# A minibinder against a bacterial PadR-family regulator

The target was a bacterial transcription regulator PadR N-terminal domain-containing protein: MPSLLLAALLDGPAHGYELMDRLEASSGGSWRPSPGSVYPLLQSFVDGGLVEGSDANGRRVFALTDAGREQALQGQDGDIATEEAATHEELHHSPLRTEMERLKAAARQVSSSEASAEQMEQAIAAVRNARQTLYRILMDQ

The starting design was a 71-residue helical minibinder: SARMARLAQRLLDRFHEEFARDDGEAADLLDELNMGFANGSLTARQVLERLRELVADKPEFREQVDAARRQ

Modelled complex:
Amino acid sequence: MPSLLLAALLDGPAHGYELMDRLEASSGGSWRPSPGSVYPLLQSFVDGGLVEGSDANGRRVFALTDAGREQALQGQDGDIATEEAATHEELHHSPLRTEMERLKAAARQVSSSEASAEQMEQAIAAVRNARQTLYRILMDQ
Amino acid sequence: SARMARLAQRLLDRFHEEFARDDGEAADLLDELNMGFANGSLTARQVLERLRELVADKPEFREQVDAARRQ
Repeated sequence: MPSLLLAALLDGPAHGYELMDRLEASSGGSWRPSPGSVYPLLQSFVDGGLVEGSDANGRRVFALTDAGREQALQGQDGDIATEEAATHEELHHSPLRTEMERLKAAARQVSSSEASAEQMEQAIAAVRNARQTLYRILMDQ
Repeated sequence: SARMARLAQRLLDRFHEEFARDDGEAADLLDELNMGFANGSLTARQVLERLRELVADKPEFREQVDAARRQ
């Protein structure tokens, strides 16, 4: 991931959340890095002189230095985004992934139906409650 | 504690997904907290205190922060 994160800054300066969006987009939406994996790398790039943080309208923005640009360009020759996506998908193929695909299909059918505003809110609440349960599981570990 | 630090990072990750896309002030705070935690300038306890303020009016999120602070 270090090469992917550095290369994502070739598109210009970005906030941390924008970098995560760029990485998700480059994988075709198949995975998104967490802040816990991204920000330590950003700090190491800042310490190493490859990235600098600056203030743009009161918000922190990260940008490549000249050295960082050179290193990012050297790292672009590989299929790094595909490797990360393939590894993520293969290692995490599970029954939970299957249920997520089934839920996605059902949600698409509701969204394309003549659901009332009340029915749509009901569908959204059901999905929100499922997310809450997953986060409780993580917090109990 | 090591568990508090682990839970602090999980809450940073969750709150980023819940708030950062649609709330620019929350996004700015979460960027600051993530960088400070990653570089050691903020402790897990300091991060959790700031997250508690972010969700002061959101009971279910505040409950998770309080549970992590008890570790």

The site had two parts. Binder helix 2 lay against target Y17, Y39, P40, Q43 and the strand carrying R59 and F62. Binder helix 1 reached from target P35 and G36 to the target's C-terminal helix, around R131, Y135 and M139. All structures and binding changes here were computed predictions, not observations. Each variant was compared with the reference, the best design up to that point, and its swaps were carried forward only if it did better.

## The target's C-terminal helix and the P40 edge

Mutant E18L had diminished predicted binding. Leucine could not replace the glutamate's salt bridge to target R131 and found no steady partner. Binder L7 and L11 also came off target M139, and binder R10 lost its hydrogen bond to target Q141, suggesting that the bridge helped seat this whole stretch.

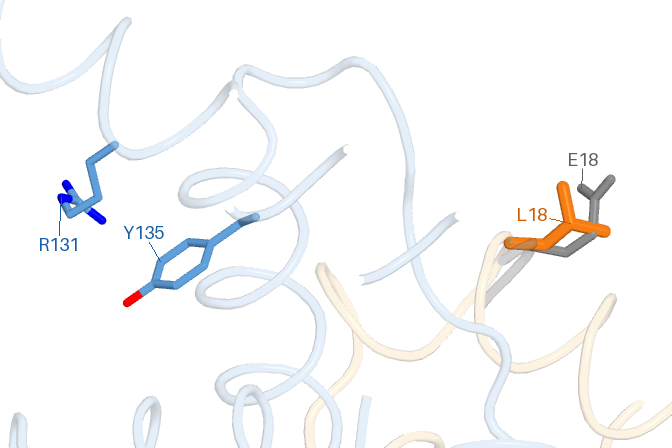
E18L beside target R131 and Y135, with the old side chain gray, the new one orange and target residues blue. Each close-up shows one of several predicted models, with close polar atoms joined by dashes; the text goes by what most predictions agree on, which may be fewer bonds.

As for A27W+A38Y, it bound more loosely in the model. Tryptophan added target H15 and R59 to the alanine's contact with Y17, and tyrosine added target G36 to Y39 and P40. But binder Q9, D13 and E17 lost contacts with target G36, P35 and R32, as though the bulk on helix 2 had displaced helix 1.

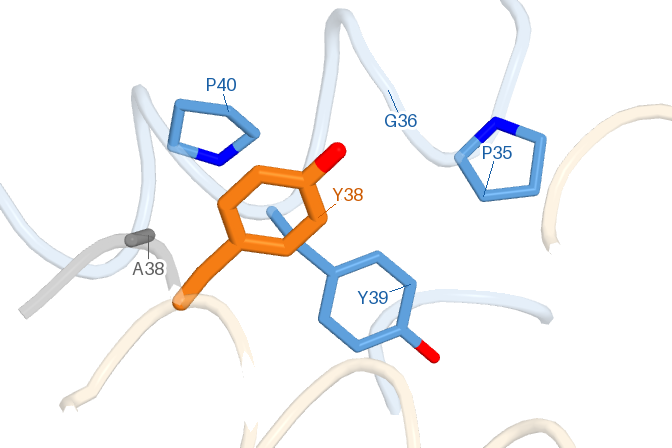
A38Y with target P35, G36, Y39 and P40.

Variant R14A showed essentially no change in computed affinity. Alanine still touched target Y135, and binder E18 gained a hydrogen bond to that ring, while binder E60 lost one to target Q132. The arginine's charge appeared dispensable.

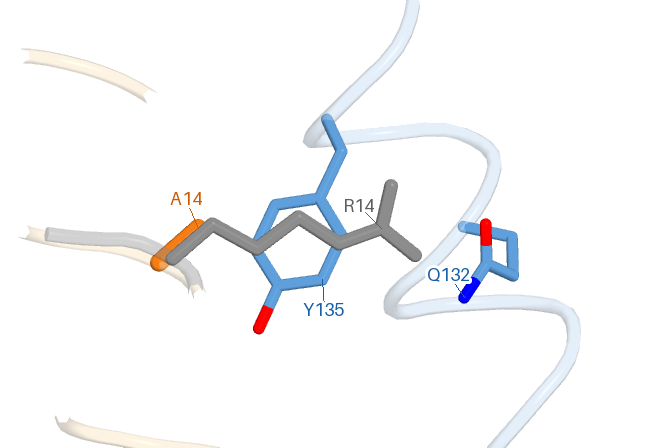
R14A with target Q132 and Y135.

The E18D+Q64R change was predicted to hurt binding. Aspartate, a methylene shorter, lost the bridge to target R131, and arginine made no lasting contact where glutamine had grazed target Y135, R136 and M139. Binder L7, R10 and L11 lost the same contacts as with E18L, which points to position 18 without clearing the other swap.

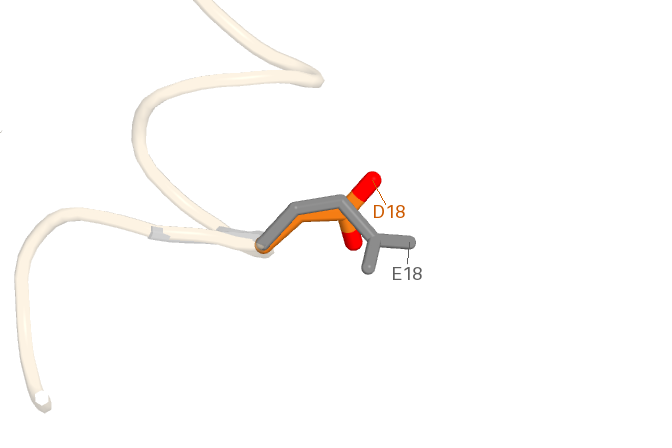
E18D, with the old binder laid onto the new pose and no target residue close enough to draw.

With R14D introduced, predicted affinity fell. Unlike alanine, aspartate let go of target Y135, and the same binder L7, R10 and L11 contacts went too. A carboxylate was probably unwelcome against that ring, one turn from binder E18.

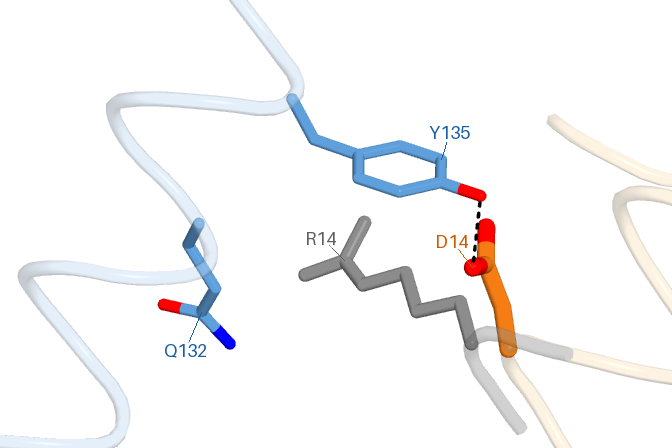
R14D with target Q132 and Y135.

With A38E installed, the design was expected to be an inferior binder. Glutamate kept target P40 but traded Y39 for Q43, while binder M35 and N39 both lost hold of Q43. The long, charged side chain seemed to intrude on its neighbors' partner.

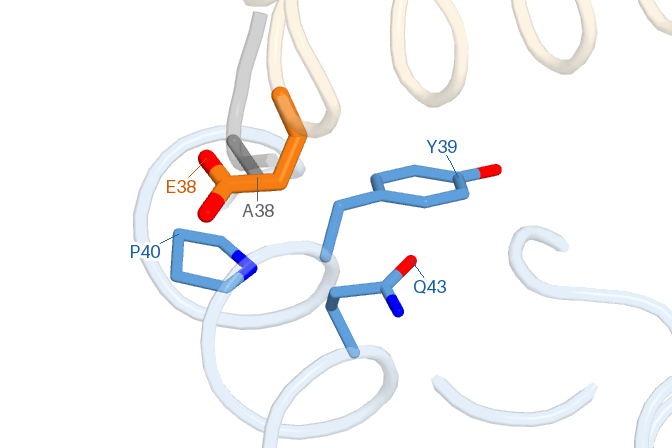
A38E with target Y39, P40 and Q43.

## Around target G36 and Y39

Mutant D31Y preserved modelled binding. The aspartate's hydrogen bond to target Y39 gave way to ring contacts with target Y39, R60 and F62 and a hydrogen bond to Q43. Binder Q9 and D13 both lost target G36, perhaps cancelling the gain.

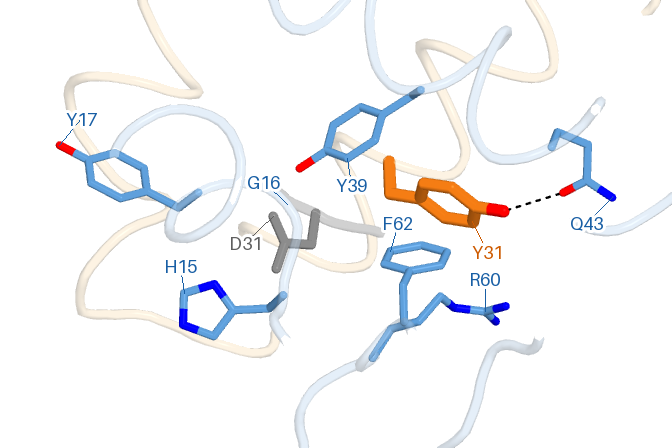
D31Y among target H15, G16, Y17, Y39, Q43, R60 and F62.

As for Q9N, the prediction was looser binding. Glutamine had rested on target G36, and the shorter amide apparently could not reach it. No other contact changed.

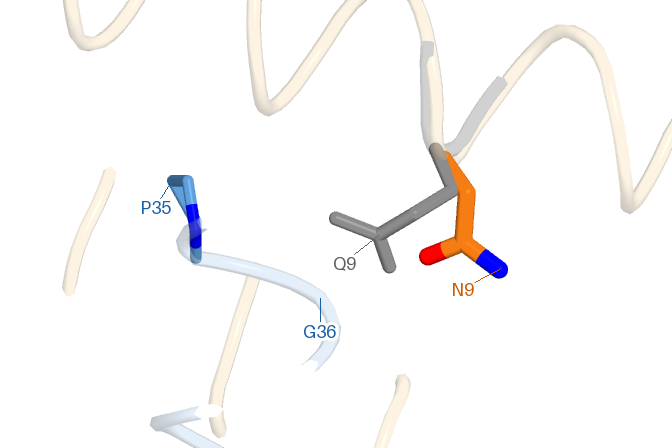
Q9N with target P35 and G36.

Variant R14I+A38V gave a gain in computed affinity and became the reference. Isoleucine spanned target Y135 and M139, where arginine had met only Y135, and valine added target Q43 to Y39 and P40. Binder E18 and R21 picked up target Y135 and E24, though binder N39 and E60 lost hydrogen bonds. Modest hydrophobic additions plausibly suited these surfaces, but neither swap was tested alone.

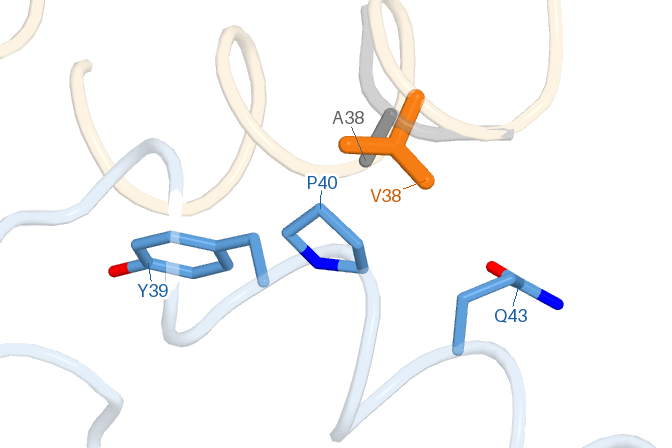
A38V with target Y39, P40 and Q43.

The N34L+M35V change was neutral for predicted binding. Leucine kept target Y39 and added P35, whereas valine gave up the methionine's contacts with target Q43 and F62 and found R60. The exchanges may simply have balanced.

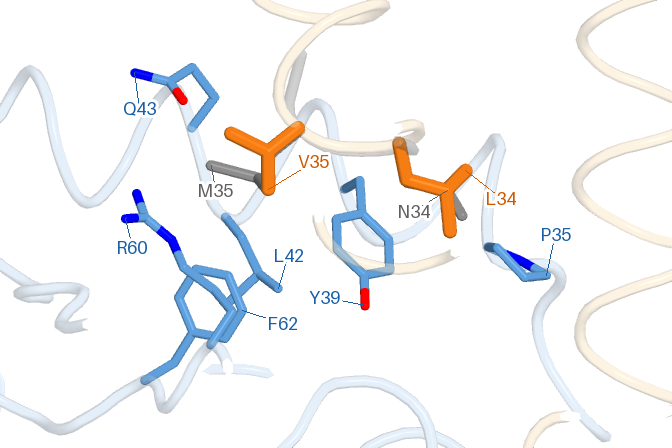
M35V and N34L with target P35, Y39, L42, Q43, R60 and F62.

With D13L+M35Y introduced, modelled affinity fell sharply. Leucine stayed on target P35 but could not make the aspartate's hydrogen bond to the G36 backbone. Tyrosine retained the methionine's partners, adding target R60 and a hydrogen bond to Q43. Meanwhile binder Q9 left target G36, and binder E17 and R21 lost salt bridges to target R32 and D21. Either swap could have unsettled helix 1.

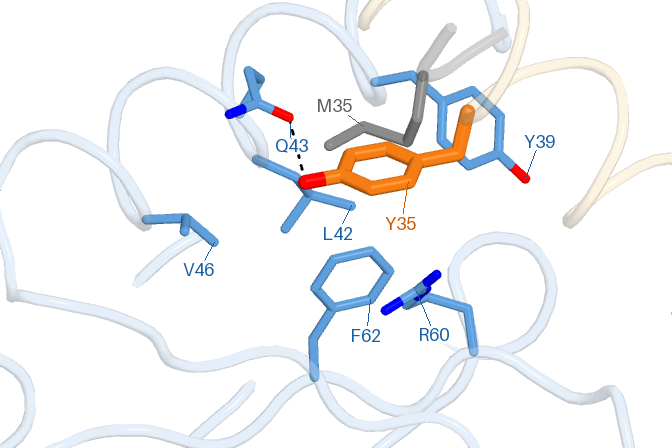
M35Y with target Y39, L42, Q43, V46, R60 and F62.

With H16N installed, the design was predicted to be an equivalent binder, so histidine stayed. Asparagine kept target P35 but lost Y17 and M20, suggesting that those ring contacts brought little net benefit.

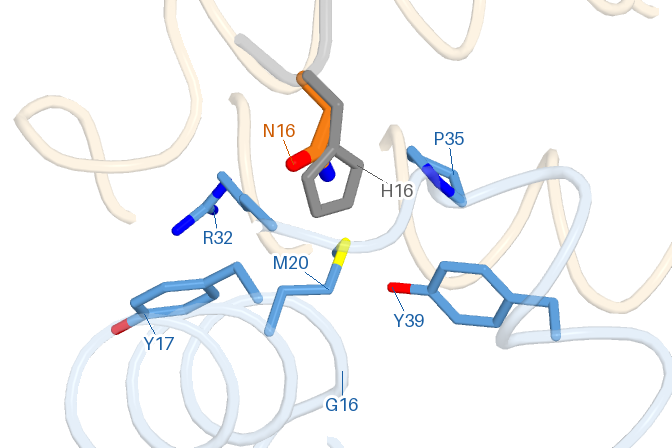
H16N with target G16, Y17, M20, R32, P35 and Y39.

## Binder helix 4 and the surface around target Y17 and P35

Mutant Q64F showed enhanced binding in the model and became the reference. Glutamine, on binder helix 4, had only brushed the target's C-terminal helix, whereas phenylalanine settled against its Y135, R136 and M139. With no other contact changed, covering this largely nonpolar patch was the likely benefit.

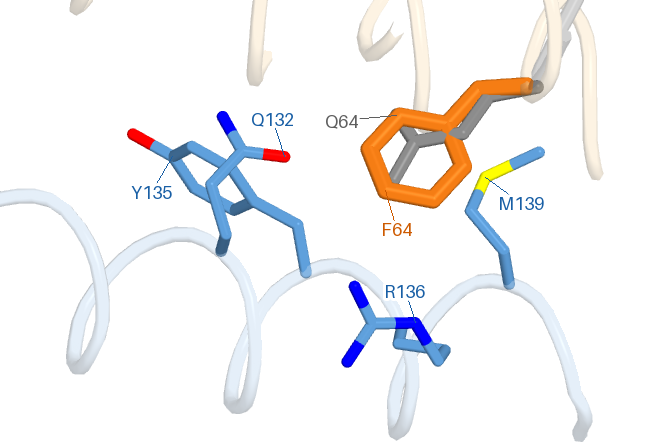
Q64F with target Q132, Y135, R136 and M139.

As for N34V, it was predicted to bind more loosely. Valine kept target Y39 and added P35, just as leucine had, while binder M35 lost target Q43. The contacts explain this only partly; a β-branched residue may have sat poorly at this point in the helix.

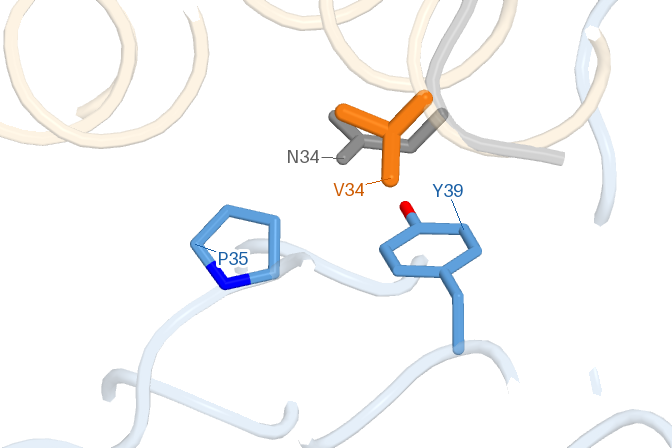
N34V with target P35 and Y39.

Variant R21K brought no real change in computed affinity. Arginine had bridged to target D21 and E24 but also sat near the like charge of target R32. Lysine merely grazed target Y17, so attraction and repulsion were perhaps lost together.

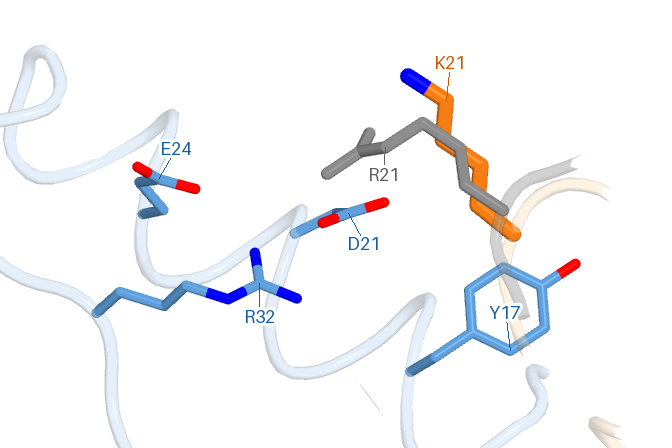
R21K with target Y17, D21, E24 and R32.

The D28P change was neutral in the model. Proline still lay against target R59 without the aspartate's salt bridge, so that charge pair seemed to contribute little in this reference.

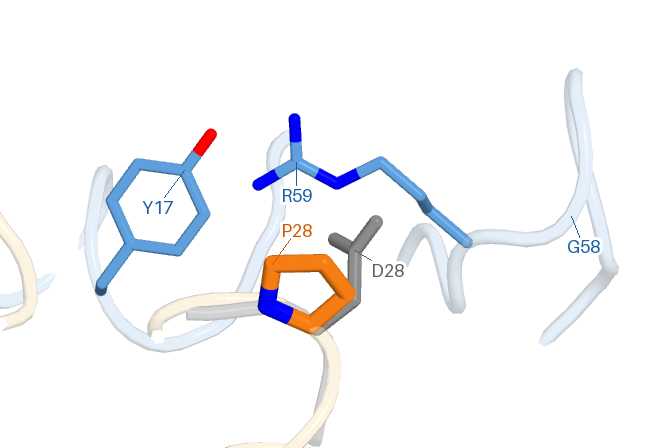
D28P with target Y17, G58 and R59.

With A27R+V38I introduced, predicted affinity held steady. Arginine touched target Y17 as alanine had, while isoleucine kept target P40 but lost Y39 and Q43. Target R32 exchanged its salt bridge with binder E17 for a hydrogen bond with binder H16. The contacts do not show why the losses were tolerated.

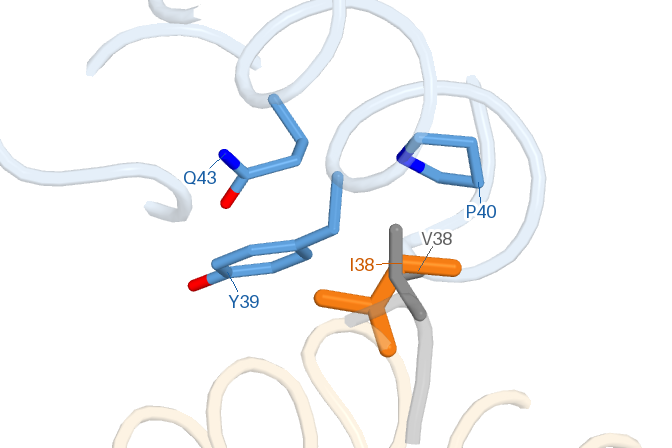
V38I with target Y39, P40 and Q43.

With H16N installed on the reference that now carried F64, the design was predicted to be a superior binder, and the swap was kept. Asparagine again retained target P35 and lost Y17 and M20, but this time hydrogen-bonded to target Y39. Binder A27 and D28 engaged target H15, and D28 also bonded to the target's R60 backbone, although contacts with target G36 and E24 lapsed. The new polar network may explain the gain, though not why it formed only in this background.

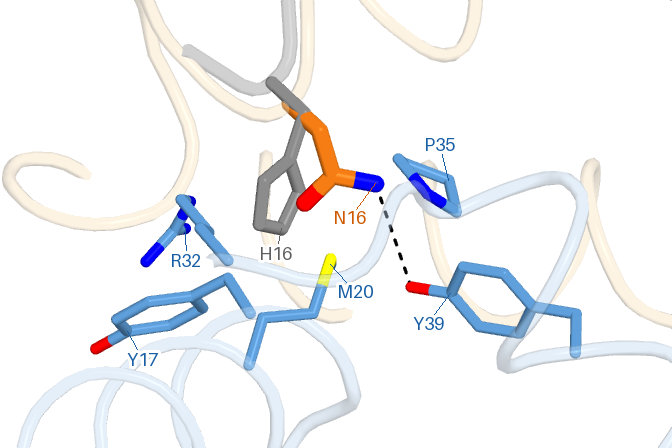
H16N with target Y17, M20, R32, P35 and Y39.

## The whole interface

The best design carried R14I+H16N+A38V+Q64F and was predicted to bind far better than the start, with a confidently modelled interface: SARMARLAQRLLDIFNEEFARDDGEAADLLDELNMGFVNGSLTARQVLERLRELVADKPEFREFVDAARRQ

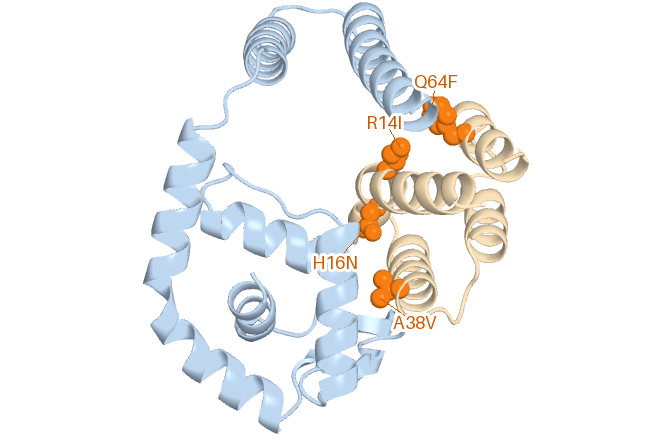
The final complex, with the target pale blue, the binder pale orange and the side chains that differ from the start as orange spheres.

Against the target's C-terminal helix, the predictions favored hydrophobic cover for Y135 and M139, supplied by binder L7, L11, I14 and F64. They also favored a glutamate at binder 18, long enough to reach target R131. Around target P35 to Q43, they favored glutamine over asparagine at binder 9, valine at 38 (gained together with I14) and, with F64 present, asparagine at 16. Binder D13 and M35 were costly to replace together, whereas binder 21, 28 and 31 tolerated the swaps tried.

The predictions argued against acids at binder 14 or 38, leucine at 18, valine at 34 and paired large aromatics at 27 and 38. Extra contacts on helix 2 were no guarantee of stronger predicted binding, particularly when helix 1 lost contacts in exchange.